# Mutating a minibinder against a bacterial anti-sigma factor antagonist

The target is a bacterial anti-sigma factor antagonist.

Target sequence: MEIKSNLENGVLHVSIIGAVDNEKAEELKALFQELLQKDFTEAVFDLTYVPFITSSGIGKFLIFYKNVMSKGKKMRVQGINSNLLELFKSIKLDQLFPIEP

Starting binder sequence: NNFSSEQKLLLAPMKLIVDKLLFPELKSIVKKFKNLKDKKERKKLKKEMKSILKSAKELIANFGASERLQEVVDDMEELVAN

A model of the two together, with the target as the first chain:
């Protein structure tokens, strides 16, 4: 798993490359803690190259959203495959933040 | 108040992650672990079980625990210790 981020004009762009299994979820946690310290108004996650995410990885996204919302910031997801989109909808993440294929 | 509203918005996704993803994943791994004799594979599965358990504890810390979730965590800690 590789993660690339870029902050421009208040928008934090985050690209995740590879599967987010249970062990990789801890790497995601450390990154999310670092990203929360940056001066952004919106975080945009690009999941184009993410084939699947386990429960631990999705849990990290929910925790990240909680922290983003508590700071008055926005979050959205793009580039998600159809299987992951159905998964995110089934657990109502689409009710919290925009999710686009 | 805003605090109560924010909790309600996050509780349903958290419960669904636990019930639809985390618990089924744990059950599958525990069943495989109990039947596995290869020491290398058992060590690999035990490490994965510990990772899932750590994630469950984090969810409890961030969103609060039901008695059910805490019992499952306690049972899994005992299994991983053996």
């Amino acid at each position: 798993m590789e993660i690339k981020s870029n902050l421009e004009n208040g928008v934090l762009h985050v690209s995740i490359i590879g599967a987010v299994d249970n062990e990789k979820a801890e790497e995601l946690k450390a990154l999310f803690q670092e990203l929360l310290q940056k001066d952004f108004t919106e975080a945009v996650f690009d999941l184009t190259y993410v084939p699947f995410i386990t429960s631990s990885g999705i849990g990290k996204f929910l925790i990240f959203y909680k922290n983003v919302m508590s700071k008055g910031k926005k979050m959205r997801v793009q580039g998600i495959n159809s299987n992951l989109l159905e998964l995110f909808k089934s657990i109502k993440l689409d009710q919290l933040f925009p999710i686009e294929p | 108040n805003n605090f109560s509203s924010e909790q309600k918005l996050l509780l349903a996704p958290m419960k669904l992650i636990v019930d639809k993803l985390l618990f089924p994943e744990l059950k599958s791994i525990v069943k495989k672990f109990k039947n596995l004799k290869d020491k290398k594979e058992r060590k690999k599965l035990k490490k994965e079980m510990k990772s899932i358990l750590k994630s469950a504890k984090e969810l409890i810390a961030n969103f609060g625990a039901s008695e059910r979730l805490q019992e499952v965590v306690d049972d899994m800690e005992e299994l991983v210790a053996n």

All structures and binding effects here are computed predictions that still need testing by experiment.

## Step 1: leucine 10 to glutamate

With leucine 10 changed to glutamate, the binder is predicted to bind better than the starting design. Leu10, in the binder's first helix, lies against target Tyr65, Lys66, Met69 and Leu96. Glu10 keeps the Met69 contact and hydrogen bonds to Tyr65.

Nearby, binder Met14 picks up target Tyr65 and Leu96, and binder Ile17 reaches target Lys92. Binder Glu6 leaves target Met69, and binder Pro13 eases away from target Lys92 and Leu96. A polar residue may suit position 10 while Met14 covers the hydrophobic surface. This variant becomes the reference, the best design so far and the base for further mutations.

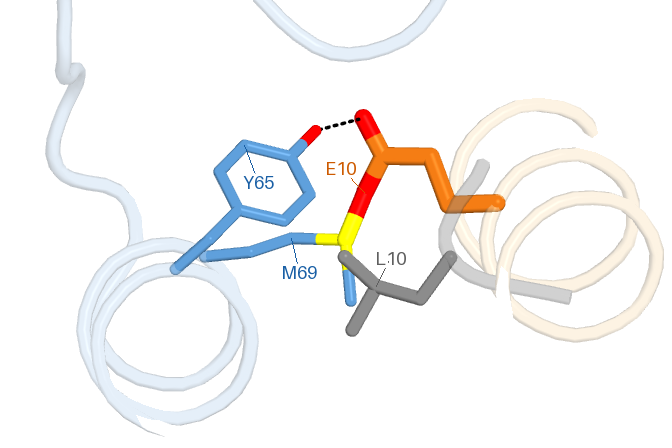
Leucine 10 to glutamate, with the old binder overlaid on the new pose, the old side chain gray, the new one orange, and target Tyr65 and Met69 blue. The close-ups each come from a single predicted structure, whose polar contacts are dashed; the discussion ignores those that don't recur across predictions.

## Step 2: leucine 59 to tryptophan

Mutating leucine 59 to tryptophan greatly reduces predicted affinity. Leu59, in the binder's second helix, rests on target Gly59 and Ile63. Trp59 still meets the glycine but trades Ile63 for target Ser55 and Ser56, while binder Ile17 and Lys20 lose contacts. The space over the glycine probably fits a leucine much better than a bulky indole ring. Leu59 stays.

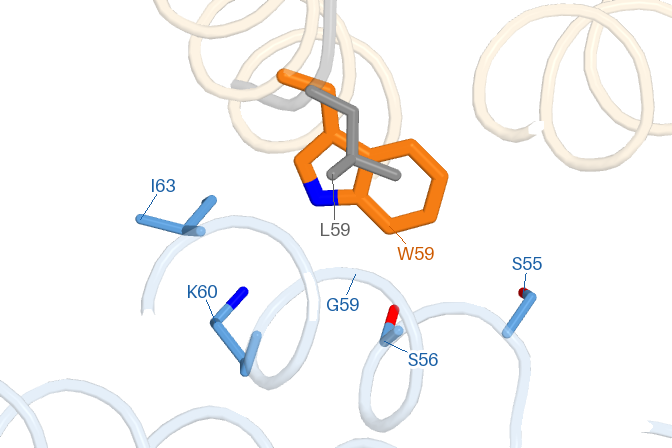
Leucine 59 to tryptophan, with target Ser55, Ser56, Gly59, Lys60 and Ile63.

## Step 3: lysine 20 to leucine

Modelled binding of the lysine 20 to leucine variant resembles that of the reference. Both side chains reach from the first helix to target Ile91 and Lys92, suggesting that lysine's hydrocarbon stem already supplies the packing that leucine offers. The reference keeps Lys20.

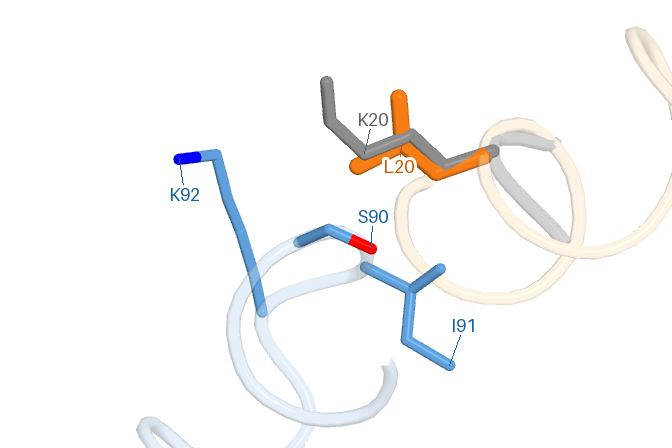
Lysine 20 to leucine, beside target Ser90, Ile91 and Lys92.

## Step 4: glutamate 25 to asparagine

With glutamate 25 mutated to asparagine, the binder's predicted hold loosens. Either residue at this first-helix position hydrogen bonds to target Ser55, so the contacts do not explain the loss. Glutamate's charge or longer reach may matter, and it is retained.

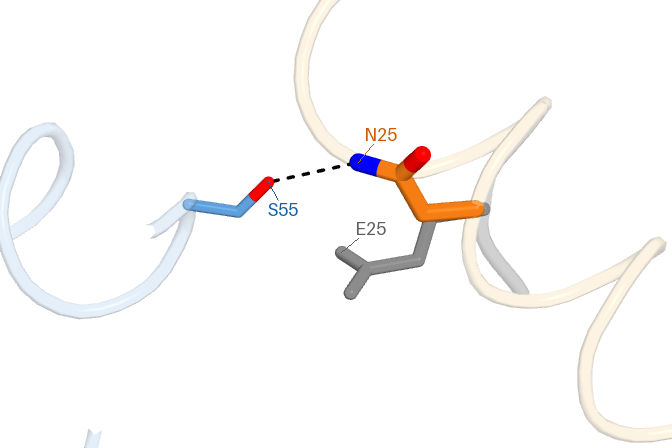
Glutamate 25 to asparagine, with target Ser55.

## Step 5: glutamate 10 to arginine

With glutamate 10 changed to arginine, the binder is expected to bind about as well as the reference. Arg10 gives up the hydrogen bond to target Tyr65 and the packing against Met69, and finds no lasting partner. The gain in step 1 may therefore owe more to replacing leucine with a polar residue than to that hydrogen bond. Glu10 stays.

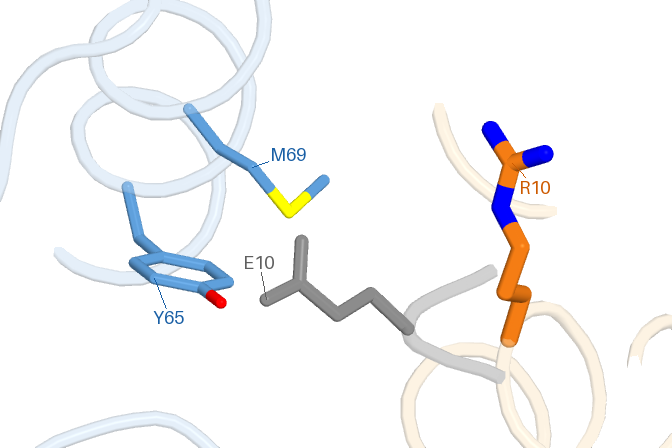
Glutamate 10 to arginine, near target Tyr65 and Met69.

## Step 6: glutamate 58 to lysine

The glutamate 58 to lysine mutation lowers computed affinity. From the second helix, Glu58 forms salt bridges with target Lys29 and Lys60 and leans on Ile63, although it also sits near the like charge of target Glu26. Lys58 loses the bridges and the packing, and brings a positive charge close to Lys29. The target's lysines appear to set the charge preference here, and Glu58 is kept.

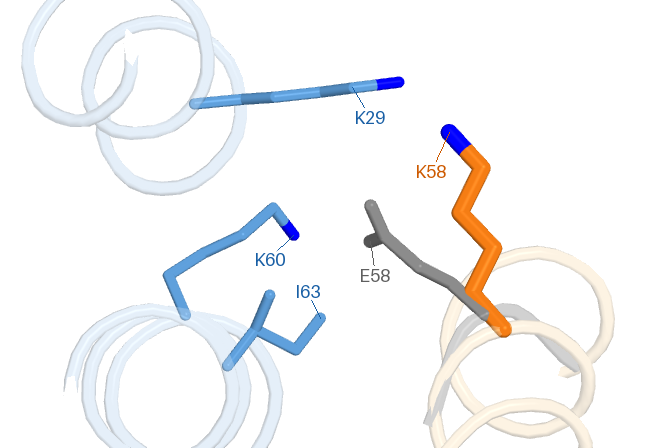
Glutamate 58 to lysine, with target Lys29, Lys60 and Ile63.

## Step 7: isoleucine 17 to phenylalanine

Predicted binding of the isoleucine 17 to phenylalanine variant trails that of the reference. Ile17, in the first helix, nestles against target Ile91, Lys92, Leu93 and Leu96. Phe17 keeps Ile91 but otherwise meets target Ser55, Ile58, Gly59 and Leu62, and the binder shifts on the target.

Binder Pro13 and Leu16 gain contacts, while Met14 loses target Tyr65 and Leu96 and Lys20 loses target Lys92. The ring is probably too large to sit where isoleucine does without displacing the helix. Ile17 remains.

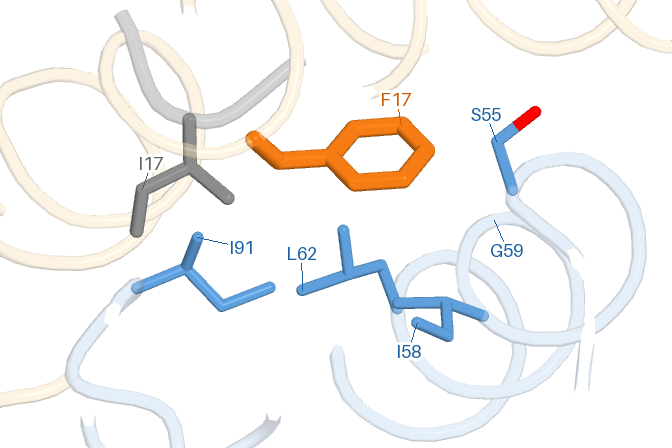
Isoleucine 17 to phenylalanine, with the old binder overlaid on the new pose and target Ser55, Ile58, Gly59, Leu62 and Ile91 drawn.

## Step 8: asparagine 62 to histidine

With asparagine 62 mutated to histidine, the modelled hold is essentially unchanged. Asn62, in the second helix, touches target Ile63 and hydrogen bonds to target Lys66. His62 preserves the packing and the backbone hydrogen bond but drops the other bond to Lys66, which apparently adds little. The reference keeps Asn62.

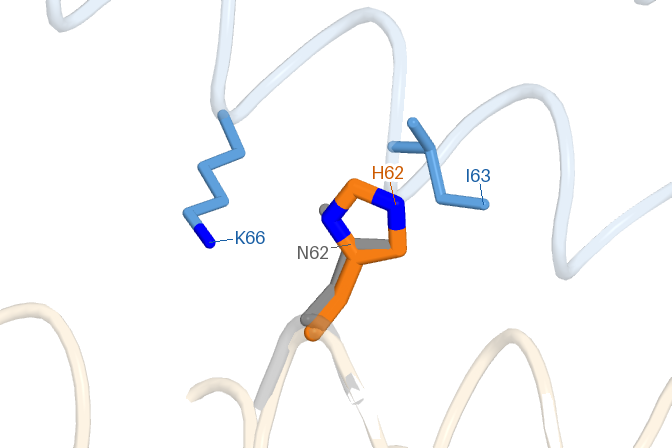
Asparagine 62 to histidine, beside target Ile63 and Lys66.

## Step 9: glutamate 10 to lysine

With glutamate 10 changed to lysine, the binder is predicted to bind much as before. Lys10 touches target Met69 without bonding to Tyr65, while binder Phe3 and Leu11 gain contacts with target Ser70 and Met69, respectively. Glutamate, arginine and lysine fare alike, suggesting that the sign of the charge matters little here. Glu10 is retained.

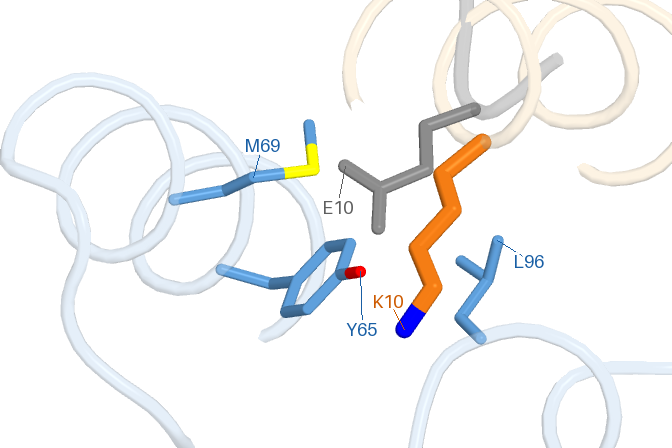
Glutamate 10 to lysine, with target Tyr65, Met69 and Leu96.

## Step 10: asparagine 62 to isoleucine

Mutating asparagine 62 to isoleucine is roughly neutral for predicted affinity. Ile62 lies against target Ile63 and Lys66 and makes none of asparagine's hydrogen bonds. Packing along the lysine's stem may compensate, or those bonds may be worth little in competition with water. The mutation is not carried forward.

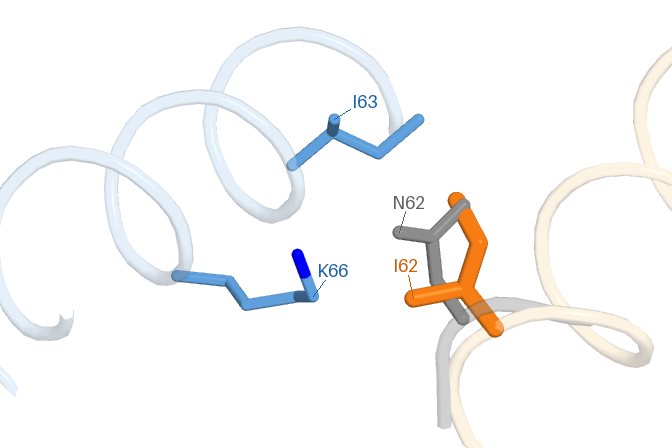
Asparagine 62 to isoleucine, with target Ile63 and Lys66.

## Step 11: phenylalanine 63 to tyrosine

Computed binding of the phenylalanine 63 to tyrosine variant falls behind that of the reference. Phe63, in the second helix, sits against target Leu62, Ile63 and Lys66. Tyr63 adds a hydrogen bond to the backbone of Leu62 but loses Ile63.

Binder Leu59 and Asn62 gain contacts, whereas Ile17 parts from target Ile91 and Leu93, and Lys20 from target Lys92. Accommodating the hydroxyl seems to cost more in packing than its bond returns. Phe63 stays.

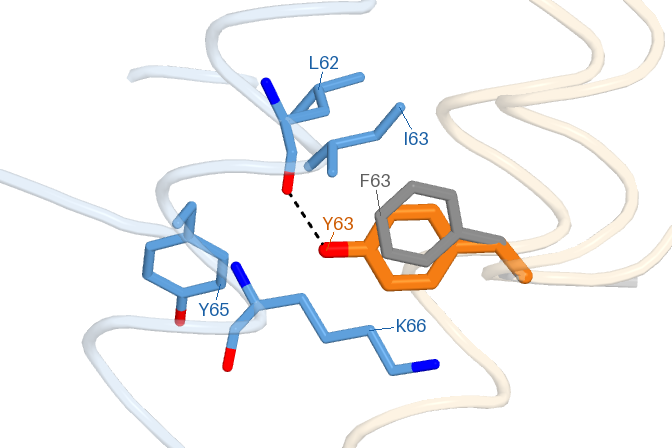
Phenylalanine 63 to tyrosine, among target Leu62, Ile63, Tyr65 and Lys66.

## Step 12: proline 13 to lysine

With proline 13 mutated to lysine, the predicted hold tightens. Pro13 only grazes target Leu96, whereas Lys13 settles against it. Along the same first helix, binder Gln7 and Leu11 gain target Met69, and Met14 gains target Lys66.

Proline lacks the backbone amide hydrogen that a helix uses for bonding, so replacing it may let this stretch seat better. This step cannot separate that effect from lysine's own contact. The variant, carrying Glu10 and Lys13, becomes the reference.

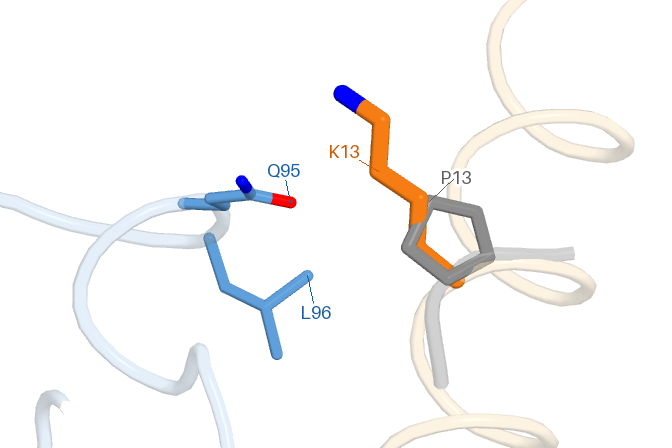
Proline 13 to lysine, beside target Gln95 and Leu96.

## Step 13: isoleucine 17 to valine

With isoleucine 17 changed to valine, the binder is expected to match the new reference. Both residues touch target Leu62, Ile91, Lys92, Leu93 and Leu96, though binder Glu58 loses its packing against target Lys29 in the variant. The site seems to accept a slightly smaller branched side chain more readily than an aromatic ring. Ile17 is kept.

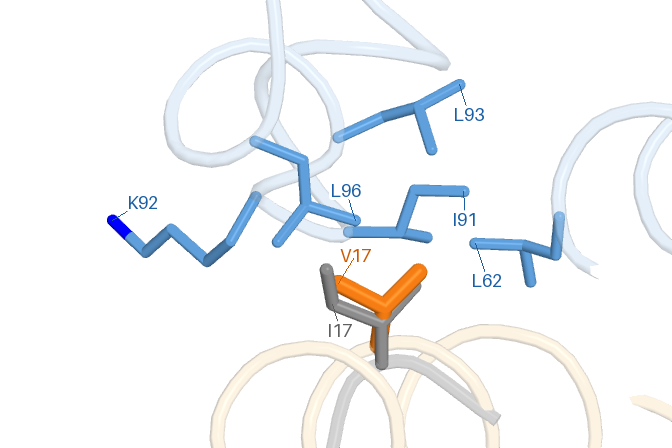
Isoleucine 17 to valine, with target Leu62, Ile91, Lys92, Leu93 and Leu96.

## Step 14: lysine 54 to isoleucine

The lysine 54 to isoleucine mutation leaves computed affinity about the same. In the reference, Lys54 of the second helix merely brushes target Glu26, so there is probably little attraction to lose. Ile54 makes no persistent contact, and binder Ser55 loses its packing against target Ser56. Lys54 remains.

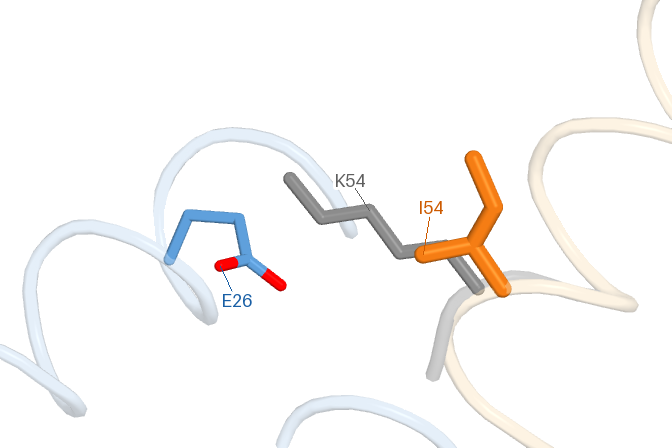
Lysine 54 to isoleucine, near target Glu26.

## Step 15: glutamate 48 to aspartate

Predicted binding of the glutamate 48 to aspartate variant is on a par with the reference. Neither residue at this second-helix position consistently reaches the target, which likely explains why a shorter side chain of the same charge makes little difference. Glu48 stays.

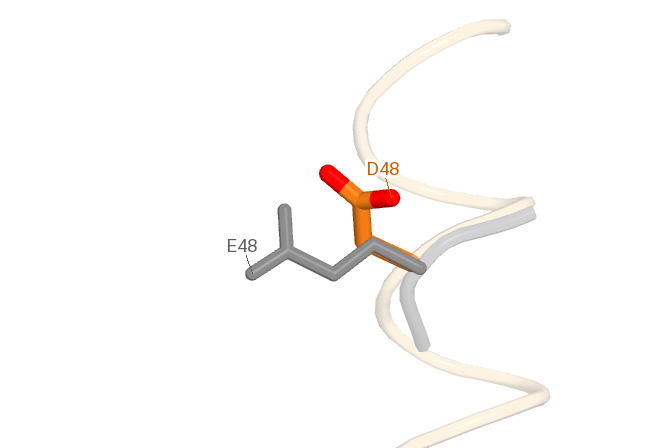
Glutamate 48 to aspartate, with no target residue near enough to draw.

## Step 16: phenylalanine 63 to asparagine

With phenylalanine 63 mutated to asparagine, the modelled hold weakens. Asn63 only skims target Leu62, Ile63 and Lys66, which the ring covers in the reference. Binder Leu59 gains target Leu62, but binder Asn62 loses a hydrogen bond to target Lys66, and binder Ser55 loses packing with target Ser56. Together with the tyrosine result, this points to a preference for a large, fully nonpolar side chain. Phe63 is retained.

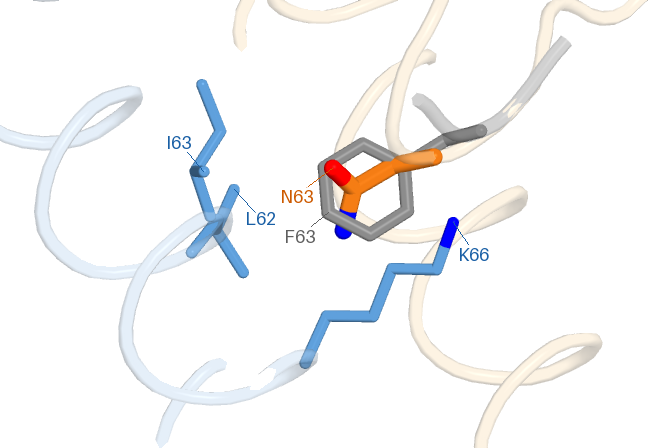
Phenylalanine 63 to asparagine, with target Leu62, Ile63 and Lys66.

## The resulting design

The best design comes from step 12 and combines leucine 10 to glutamate with proline 13 to lysine. It is predicted to bind far better than the starting design, and its interface is modelled with confidence.

Final binder sequence: NNFSSEQKLELAKMKLIVDKLLFPELKSIVKKFKNLKDKKERKKLKKEMKSILKSAKELIANFGASERLQEVVDDMEELVAN

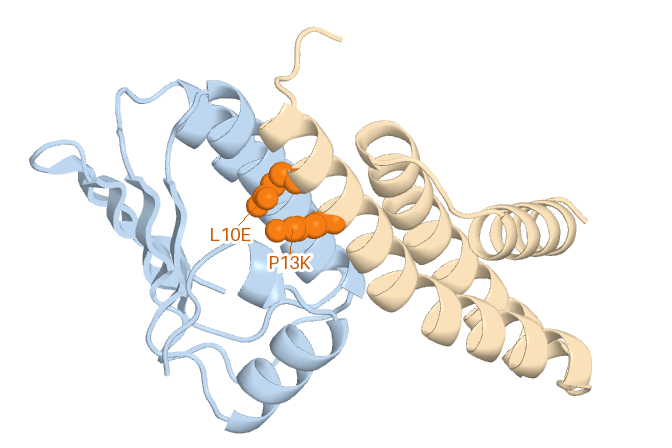
The final complex, with the target pale blue, the binder pale orange, and the side chains that differ from the start as orange spheres.

## What the target wants from a binder

The predictions favor a nonpolar core of closely fitted side chains. Binder Met14 covers target Tyr65, Lys66 and Leu96, while isoleucine or valine at 17 meets the patch around target Leu62, Ile91 and Leu96. Binder Leu59 lies over target Gly59, and Phe63 covers target Leu62 and Ile63. Binder Leu21 also packs here, though it and Met14 are untested.

Around this core, the models favor binder Glu58 facing target Lys29 and Lys60, and Glu25 beside target Ser55. In the first helix they prefer a long residue of either charge to leucine at 10, and lysine to proline at 13. Binder positions 20, 48, 54 and 62 tolerate the replacements tried.

The predictions argue most strongly against tryptophan at binder position 59. They also disfavor an aromatic ring at 17, a positive charge at 58, asparagine at 25, and either an added hydroxyl or a small polar residue at 63.